# Mutating a nanobody against a Sphingobacterium adhesin head domain

The target was an auto-transporter adhesin head GIN domain-containing protein from Sphingobacterium.

Target sequence: MKWSIILLSILIMQSCQITNLGKKDRHSLYINTTIPAYSSLVISTENAKSFSFEALAKSNGNITLKTHDTELNMDQDNKYALNVDDSENVKFTNSSNLTRVIKLKIFNHSARVIQNIEQL

Starting nanobody, numbered sequentially along the chain: QVQLQESGGGLVQPGGSLRLSCAASGSTSGILFMGWYRQAPGKQRELVAAISPSGRARYADSVKGRFTISRDNAKNTVYLQMNSLKPEDTAVYYCTAFDRGTLTLYWGQGTQVTVSS

All structures and outcomes below were predicted by computation rather than measured, and real binding may differ.

## Round 1: F98→W and L103→R

Mutated together, F98→W and L103→R in CDR3 ranked far lower than the starting design, which remained the incumbent. Nanobody F98 had rested against target P36 and I117, and L103 against target Q115. The variant could not be placed reliably on the target. The larger ring or the new charge might have disturbed the fit, but this round could not separate them.

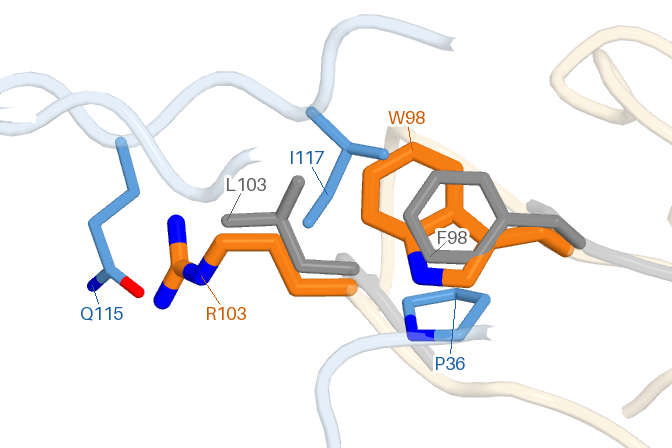
F98→W and L103→R near target P36, Q115 and I117, with old side chains gray, new ones orange and target residues blue. Dashes in these pictures mark polar contacts in a single prediction; the text goes by what most predictions agree on, which may be fewer bonds.

## Round 2: R56→K

R56→K in CDR2 left predicted affinity about level, and the incumbent stayed. Neither arginine nor lysine touched the target consistently, so exchanging one positive side chain for another probably had little to act on.

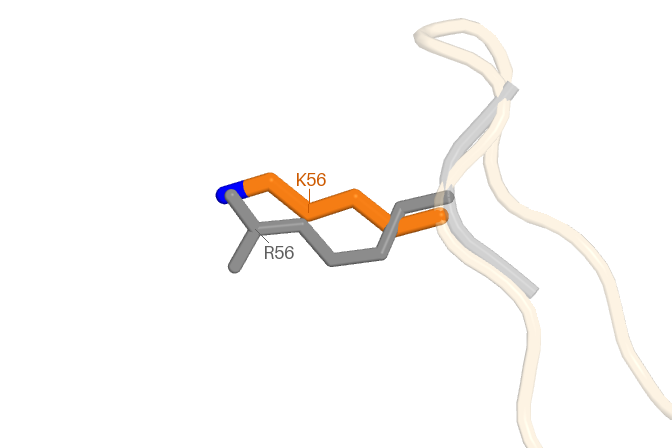
R56→K, with no target residue close enough to be drawn.

## Round 3: F33→L

With F33→L in CDR1, predicted affinity rose, and the variant became the incumbent. Leucine lay against target P36 and Q119, just as phenylalanine had. The gains appeared elsewhere: nanobody R56 now leaned on target Q119 and formed hydrogen bonds with it. The smaller, still hydrophobic side chain may have let CDR2 settle closer to the end of the target chain.

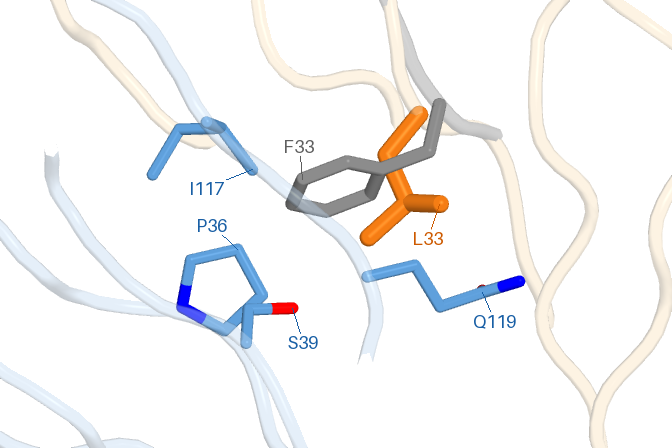
F33→L near target P36, S39, I117 and Q119, with the old nanobody laid onto the new pose.

## Round 4: G101→L and T104→A

The CDR3 pair G101→L and T104→A ranked lower and was dropped. Nanobody position 101 had no lasting contact before or after, and position 104 only grazed target T33 as either threonine or alanine. These contacts did not explain the decline. Losing glycine's flexibility could have strained the loop, although neither mutation was tested alone.

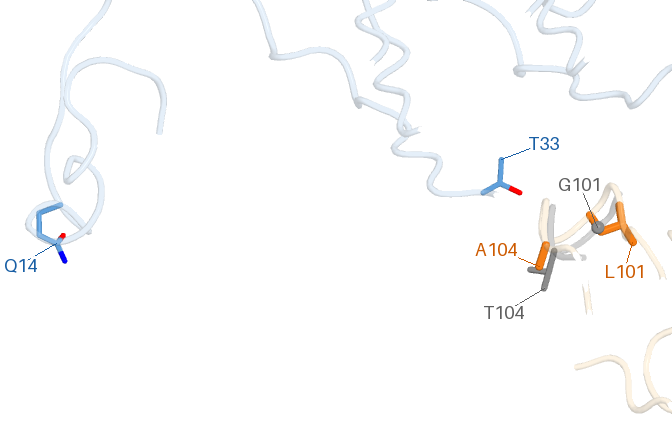
G101→L and T104→A near target Q14 and T33.

## Round 5: A50→P

A50→P in CDR2 sent predicted affinity sharply down, so alanine stayed. It had only brushed target Q119, yet the proline variant gave no dependable model of the complex. Proline restricts the backbone and lacks an amide hydrogen, so it may have distorted the stretch that supports CDR2. A residue with little direct contact can still matter structurally.

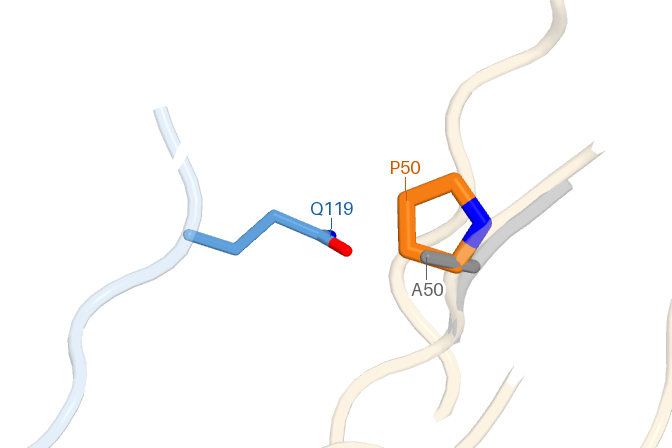
A50→P near target Q119, overlaid on the incumbent's pose.

## Round 6: R56→M

The R56→M variant ranked far below the incumbent and was discarded. Nanobody R56 had been lying along target Q119, hydrogen bonding to it through its own backbone and also bonding to the backbone of target Q119 and L120. With methionine, the binding arrangement became uncertain. Methionine is long and flexible but has neither charge nor side-chain hydrogen bond donors, which suggested that length alone was insufficient.

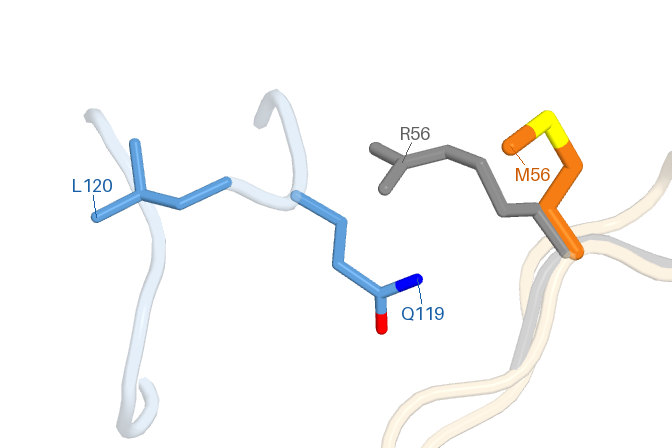
R56→M near target Q119 and L120, overlaid on the incumbent's pose.

## Round 7: R56→H

Predicted affinity fell steeply with R56→H, and arginine was retained. No convincing complex emerged to replace the one in which R56 engaged target Q119 and L120. Histidine can donate hydrogen bonds, but it is shorter, stiffer and mostly neutral. Together with the methionine result, this pointed to a preference for a long, positively charged side chain.

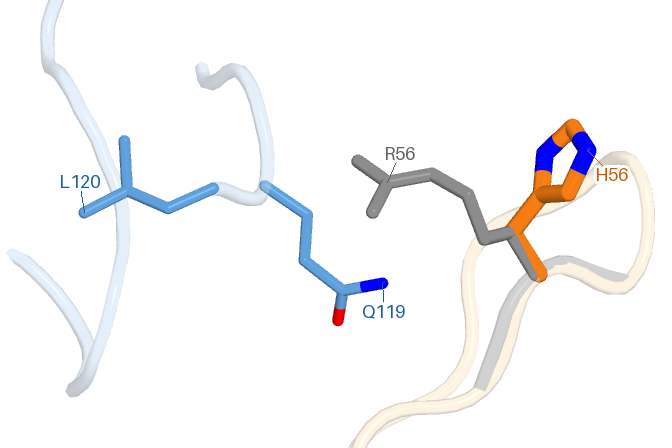
R56→H near target Q119 and L120, overlaid on the incumbent's pose.

## Round 8: L103→Y

L103→Y in CDR3 ranked much lower, leaving the incumbent in place. In that design, nanobody L103 nestled among target I31, T33 and Q115, while its backbone hydrogen bonded to T33. The tyrosine variant had no well-defined position on the target. Its long, rigid ring may have been too big for a site that accommodated a compact aliphatic group.

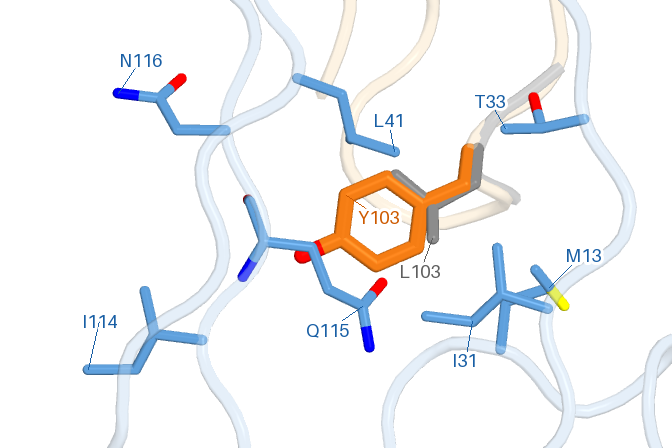
L103→Y among target residues including I31, T33, L41 and Q115, overlaid on the incumbent's pose.

## Round 9: R58→H

A large fall in predicted affinity followed R58→H in CDR2, and it was not kept. Nanobody R58 had rested against target Y38, whereas the histidine variant could not be docked with confidence. Arginine's long chain and flat, charged tip suit the face of an aromatic ring, and histidine probably lacked the reach or charge to substitute.

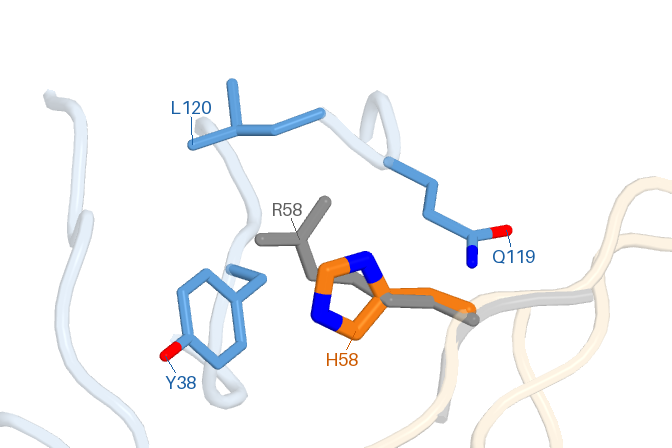
R58→H near target Y38, Q119 and L120.

## Round 10: L105→Q

The design carrying L105→Q in CDR3 ranked far lower and was set aside. Leucine had covered target T34 and P36, but with glutamine the modelled complex was unreliable. The ring of P36 offers a nonpolar surface, so a polar amide there would plausibly give up water without finding a hydrogen bonding partner in return.

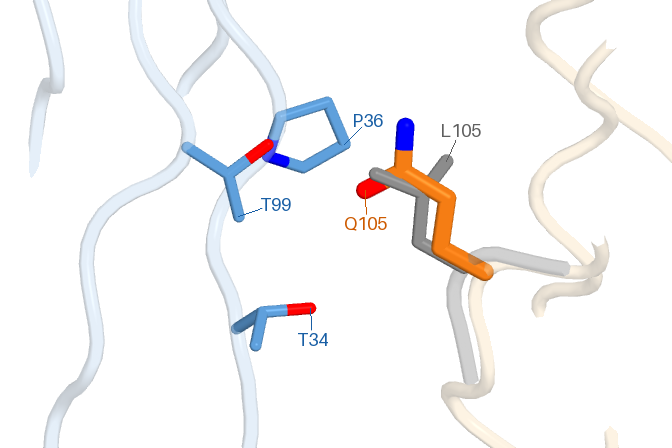
L105→Q near target T34, P36 and T99.

## Round 11: L33→H and A50→S

Combining L33→H in CDR1 with A50→S in CDR2 lowered predicted affinity greatly, and neither was carried forward. Nanobody L33 had sat against target P36 and Q119, with A50 at the fringe of Q119. No trustworthy arrangement was found for the variant. Both mutations added polarity, and histidine seemed a poor partner for P36, but the serine could also have contributed.

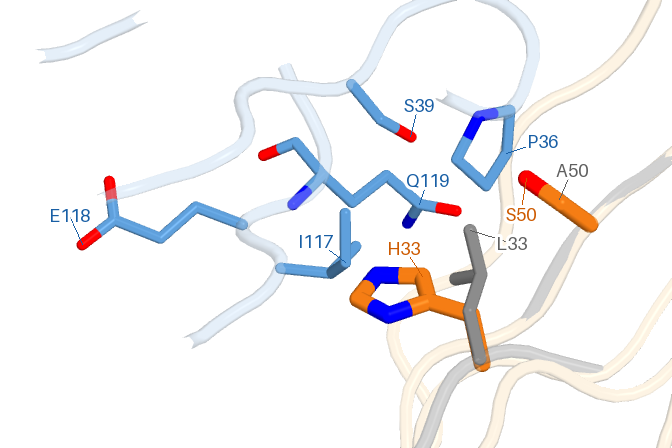
L33→H and A50→S near target residues including P36, I117 and Q119, overlaid on the incumbent's pose.

## Round 12: F98→W

On its own, F98→W in CDR3 ranked higher and produced a new incumbent. Tryptophan preserved phenylalanine's contacts with target P36 and I117, extended to L41, and hydrogen bonded to the backbone of T34. Its broader ring and NH donor apparently suited this largely hydrophobic patch. That cast suspicion on L103→R for the result of round 1, though without proof, since nanobody position 33 had also changed in between.

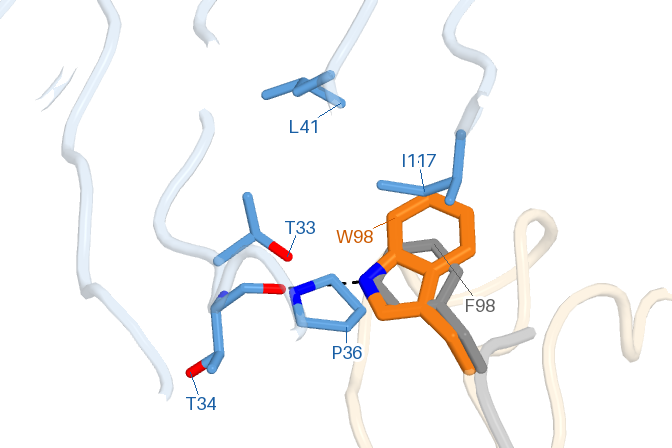
F98→W near target T33, T34, P36, L41 and I117.

## Round 13: R56→K

Tried on the new incumbent, R56→K ranked about the same, so arginine stayed. Lysine kept the hydrogen bond from the nanobody backbone to target Q119, but lost arginine's bonds to the backbone of Q119 and L120. Those bonds therefore looked dispensable. What lysine shares with arginine, and methionine and histidine do not, is length combined with a dependable positive charge.

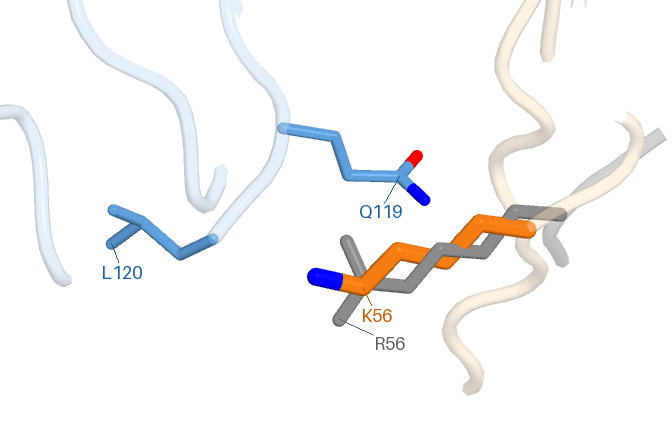
R56→K near target Q119 and L120.

## Round 14: S52→N and R100→N

Predicted affinity rose with S52→N in CDR2 and R100→N in CDR3, and both entered the incumbent. Serine had scarcely reached target Q119, whereas the longer asparagine hydrogen bonded to it, as amides readily do with each other. Nanobody N100 retained arginine's hydrogen bond to the backbone of target Q115.

Other contacts shifted too. Nanobody L32 met target I117, L103 met target L21, and T104 hydrogen bonded to target N20. Meanwhile, nanobody W98 lost its bond to target T34 and its contact with L41, and nanobody L105 also left T34. With so much rearranged, neither mutation could take the credit alone.

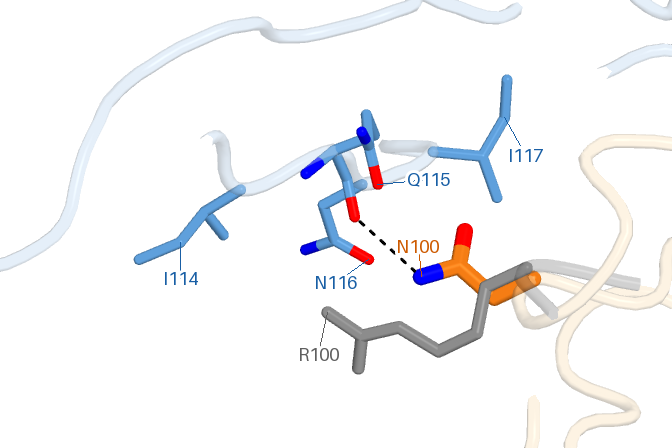
R100→N near target I114, Q115, N116 and I117.

## Round 15: R56→K

In this background, R56→K made little difference to predicted affinity and was not adopted. Arginine had by now added a side-chain hydrogen bond with target Q119 to its bonds with the backbone of Q119 and L120. Lysine kept only the bond made by its own backbone to Q119. The level result again suggested that charge and reach mattered more than the exact hydrogen bond pattern.

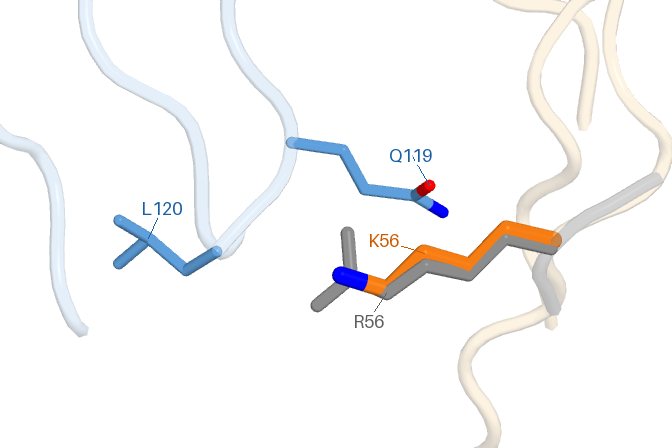
R56→K beside target Q119 and L120.

## Round 16: L103→V and Y106→F

The CDR3 mutations L103→V and Y106→F together ranked higher, and both were kept. Valine preserved leucine's contacts with target I31 and Q115 and the backbone hydrogen bond to T33. It also settled against T33, while giving up the contact with L21 and the backbone bond to N20. Nanobody Y106 had only skimmed target I18, and phenylalanine made no persistent contact.

Elsewhere, nanobody W98 regained target L41, and nanobody N100 added packing and a backbone hydrogen bond with target Q115. The shorter valine may have let CDR3 sit more snugly, but its effect was not separated from that of Y106→F.

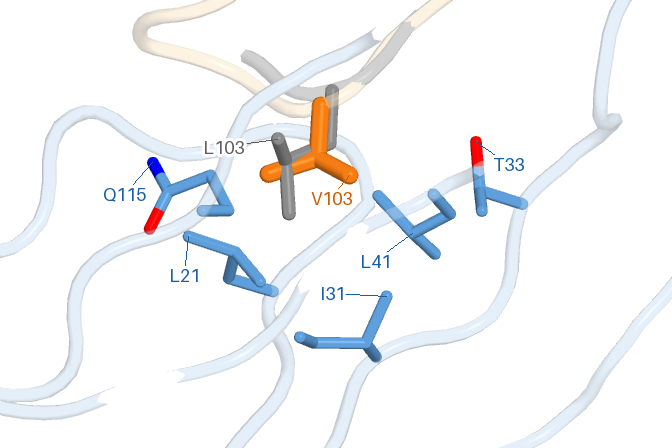
L103→V near target L21, I31, T33, L41 and Q115.

## The resulting design and what the target favors

The best design overall came from round 16 and carried F33→L, S52→N, F98→W, R100→N, L103→V and Y106→F. It ranked far higher than the start, and its interface was predicted with confidence.

Final nanobody: QVQLQESGGGLVQPGGSLRLSCAASGSTSGILLMGWYRQAPGKQRELVAAINPSGRARYADSVKGRFTISRDNAKNTVYLQMNSLKPEDTAVYYCTAWDNGTVTLFWGQGTQVTVSS

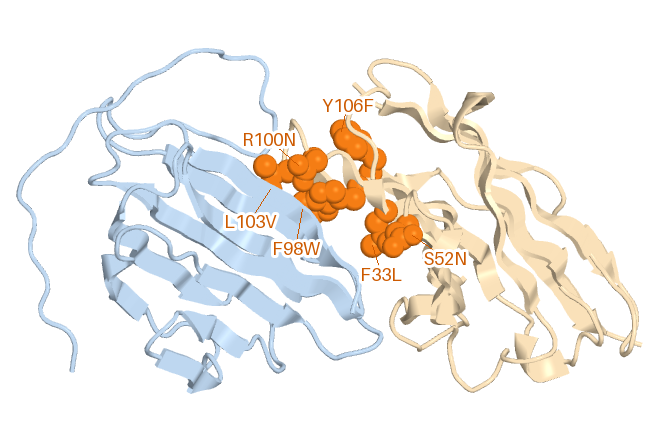
The whole final complex, with the target pale blue, the nanobody pale orange and side chains that differ from the start as orange spheres.

The predictions favored hydrophobic cover over target P36, L41 and I117. In the nanobody, that meant a broad tryptophan at 98, leucine over phenylalanine at 33, and leucine at 105, with L32 also touching target I117. Beside target I31, T33 and Q115, they favored a compact aliphatic residue, valine or leucine, at nanobody position 103.

Toward the end of the target chain, the preference turned polar. Nanobody position 56 did best with arginine or lysine beside target Q119, and arginine outperformed histidine at 58 against target Y38. Nanobody N52 and N100 hydrogen bonded to target Q119 and Q115 respectively, though they were only tested together.

The framework carried contacts as well: nanobody Y37, Q44, E46, L47 and W107 met target A37, Y38 and N97 to T99. These positions were never mutated, so their preferences remained unknown.

The predictions argued against proline at nanobody position 50, methionine or histidine at 56, histidine at 58, tyrosine at 103 and glutamine at 105. Arginine at 103, histidine at 33, serine at 50, leucine at 101 and alanine at 104 appeared only in lower-ranking pairs, so the case against each was weaker.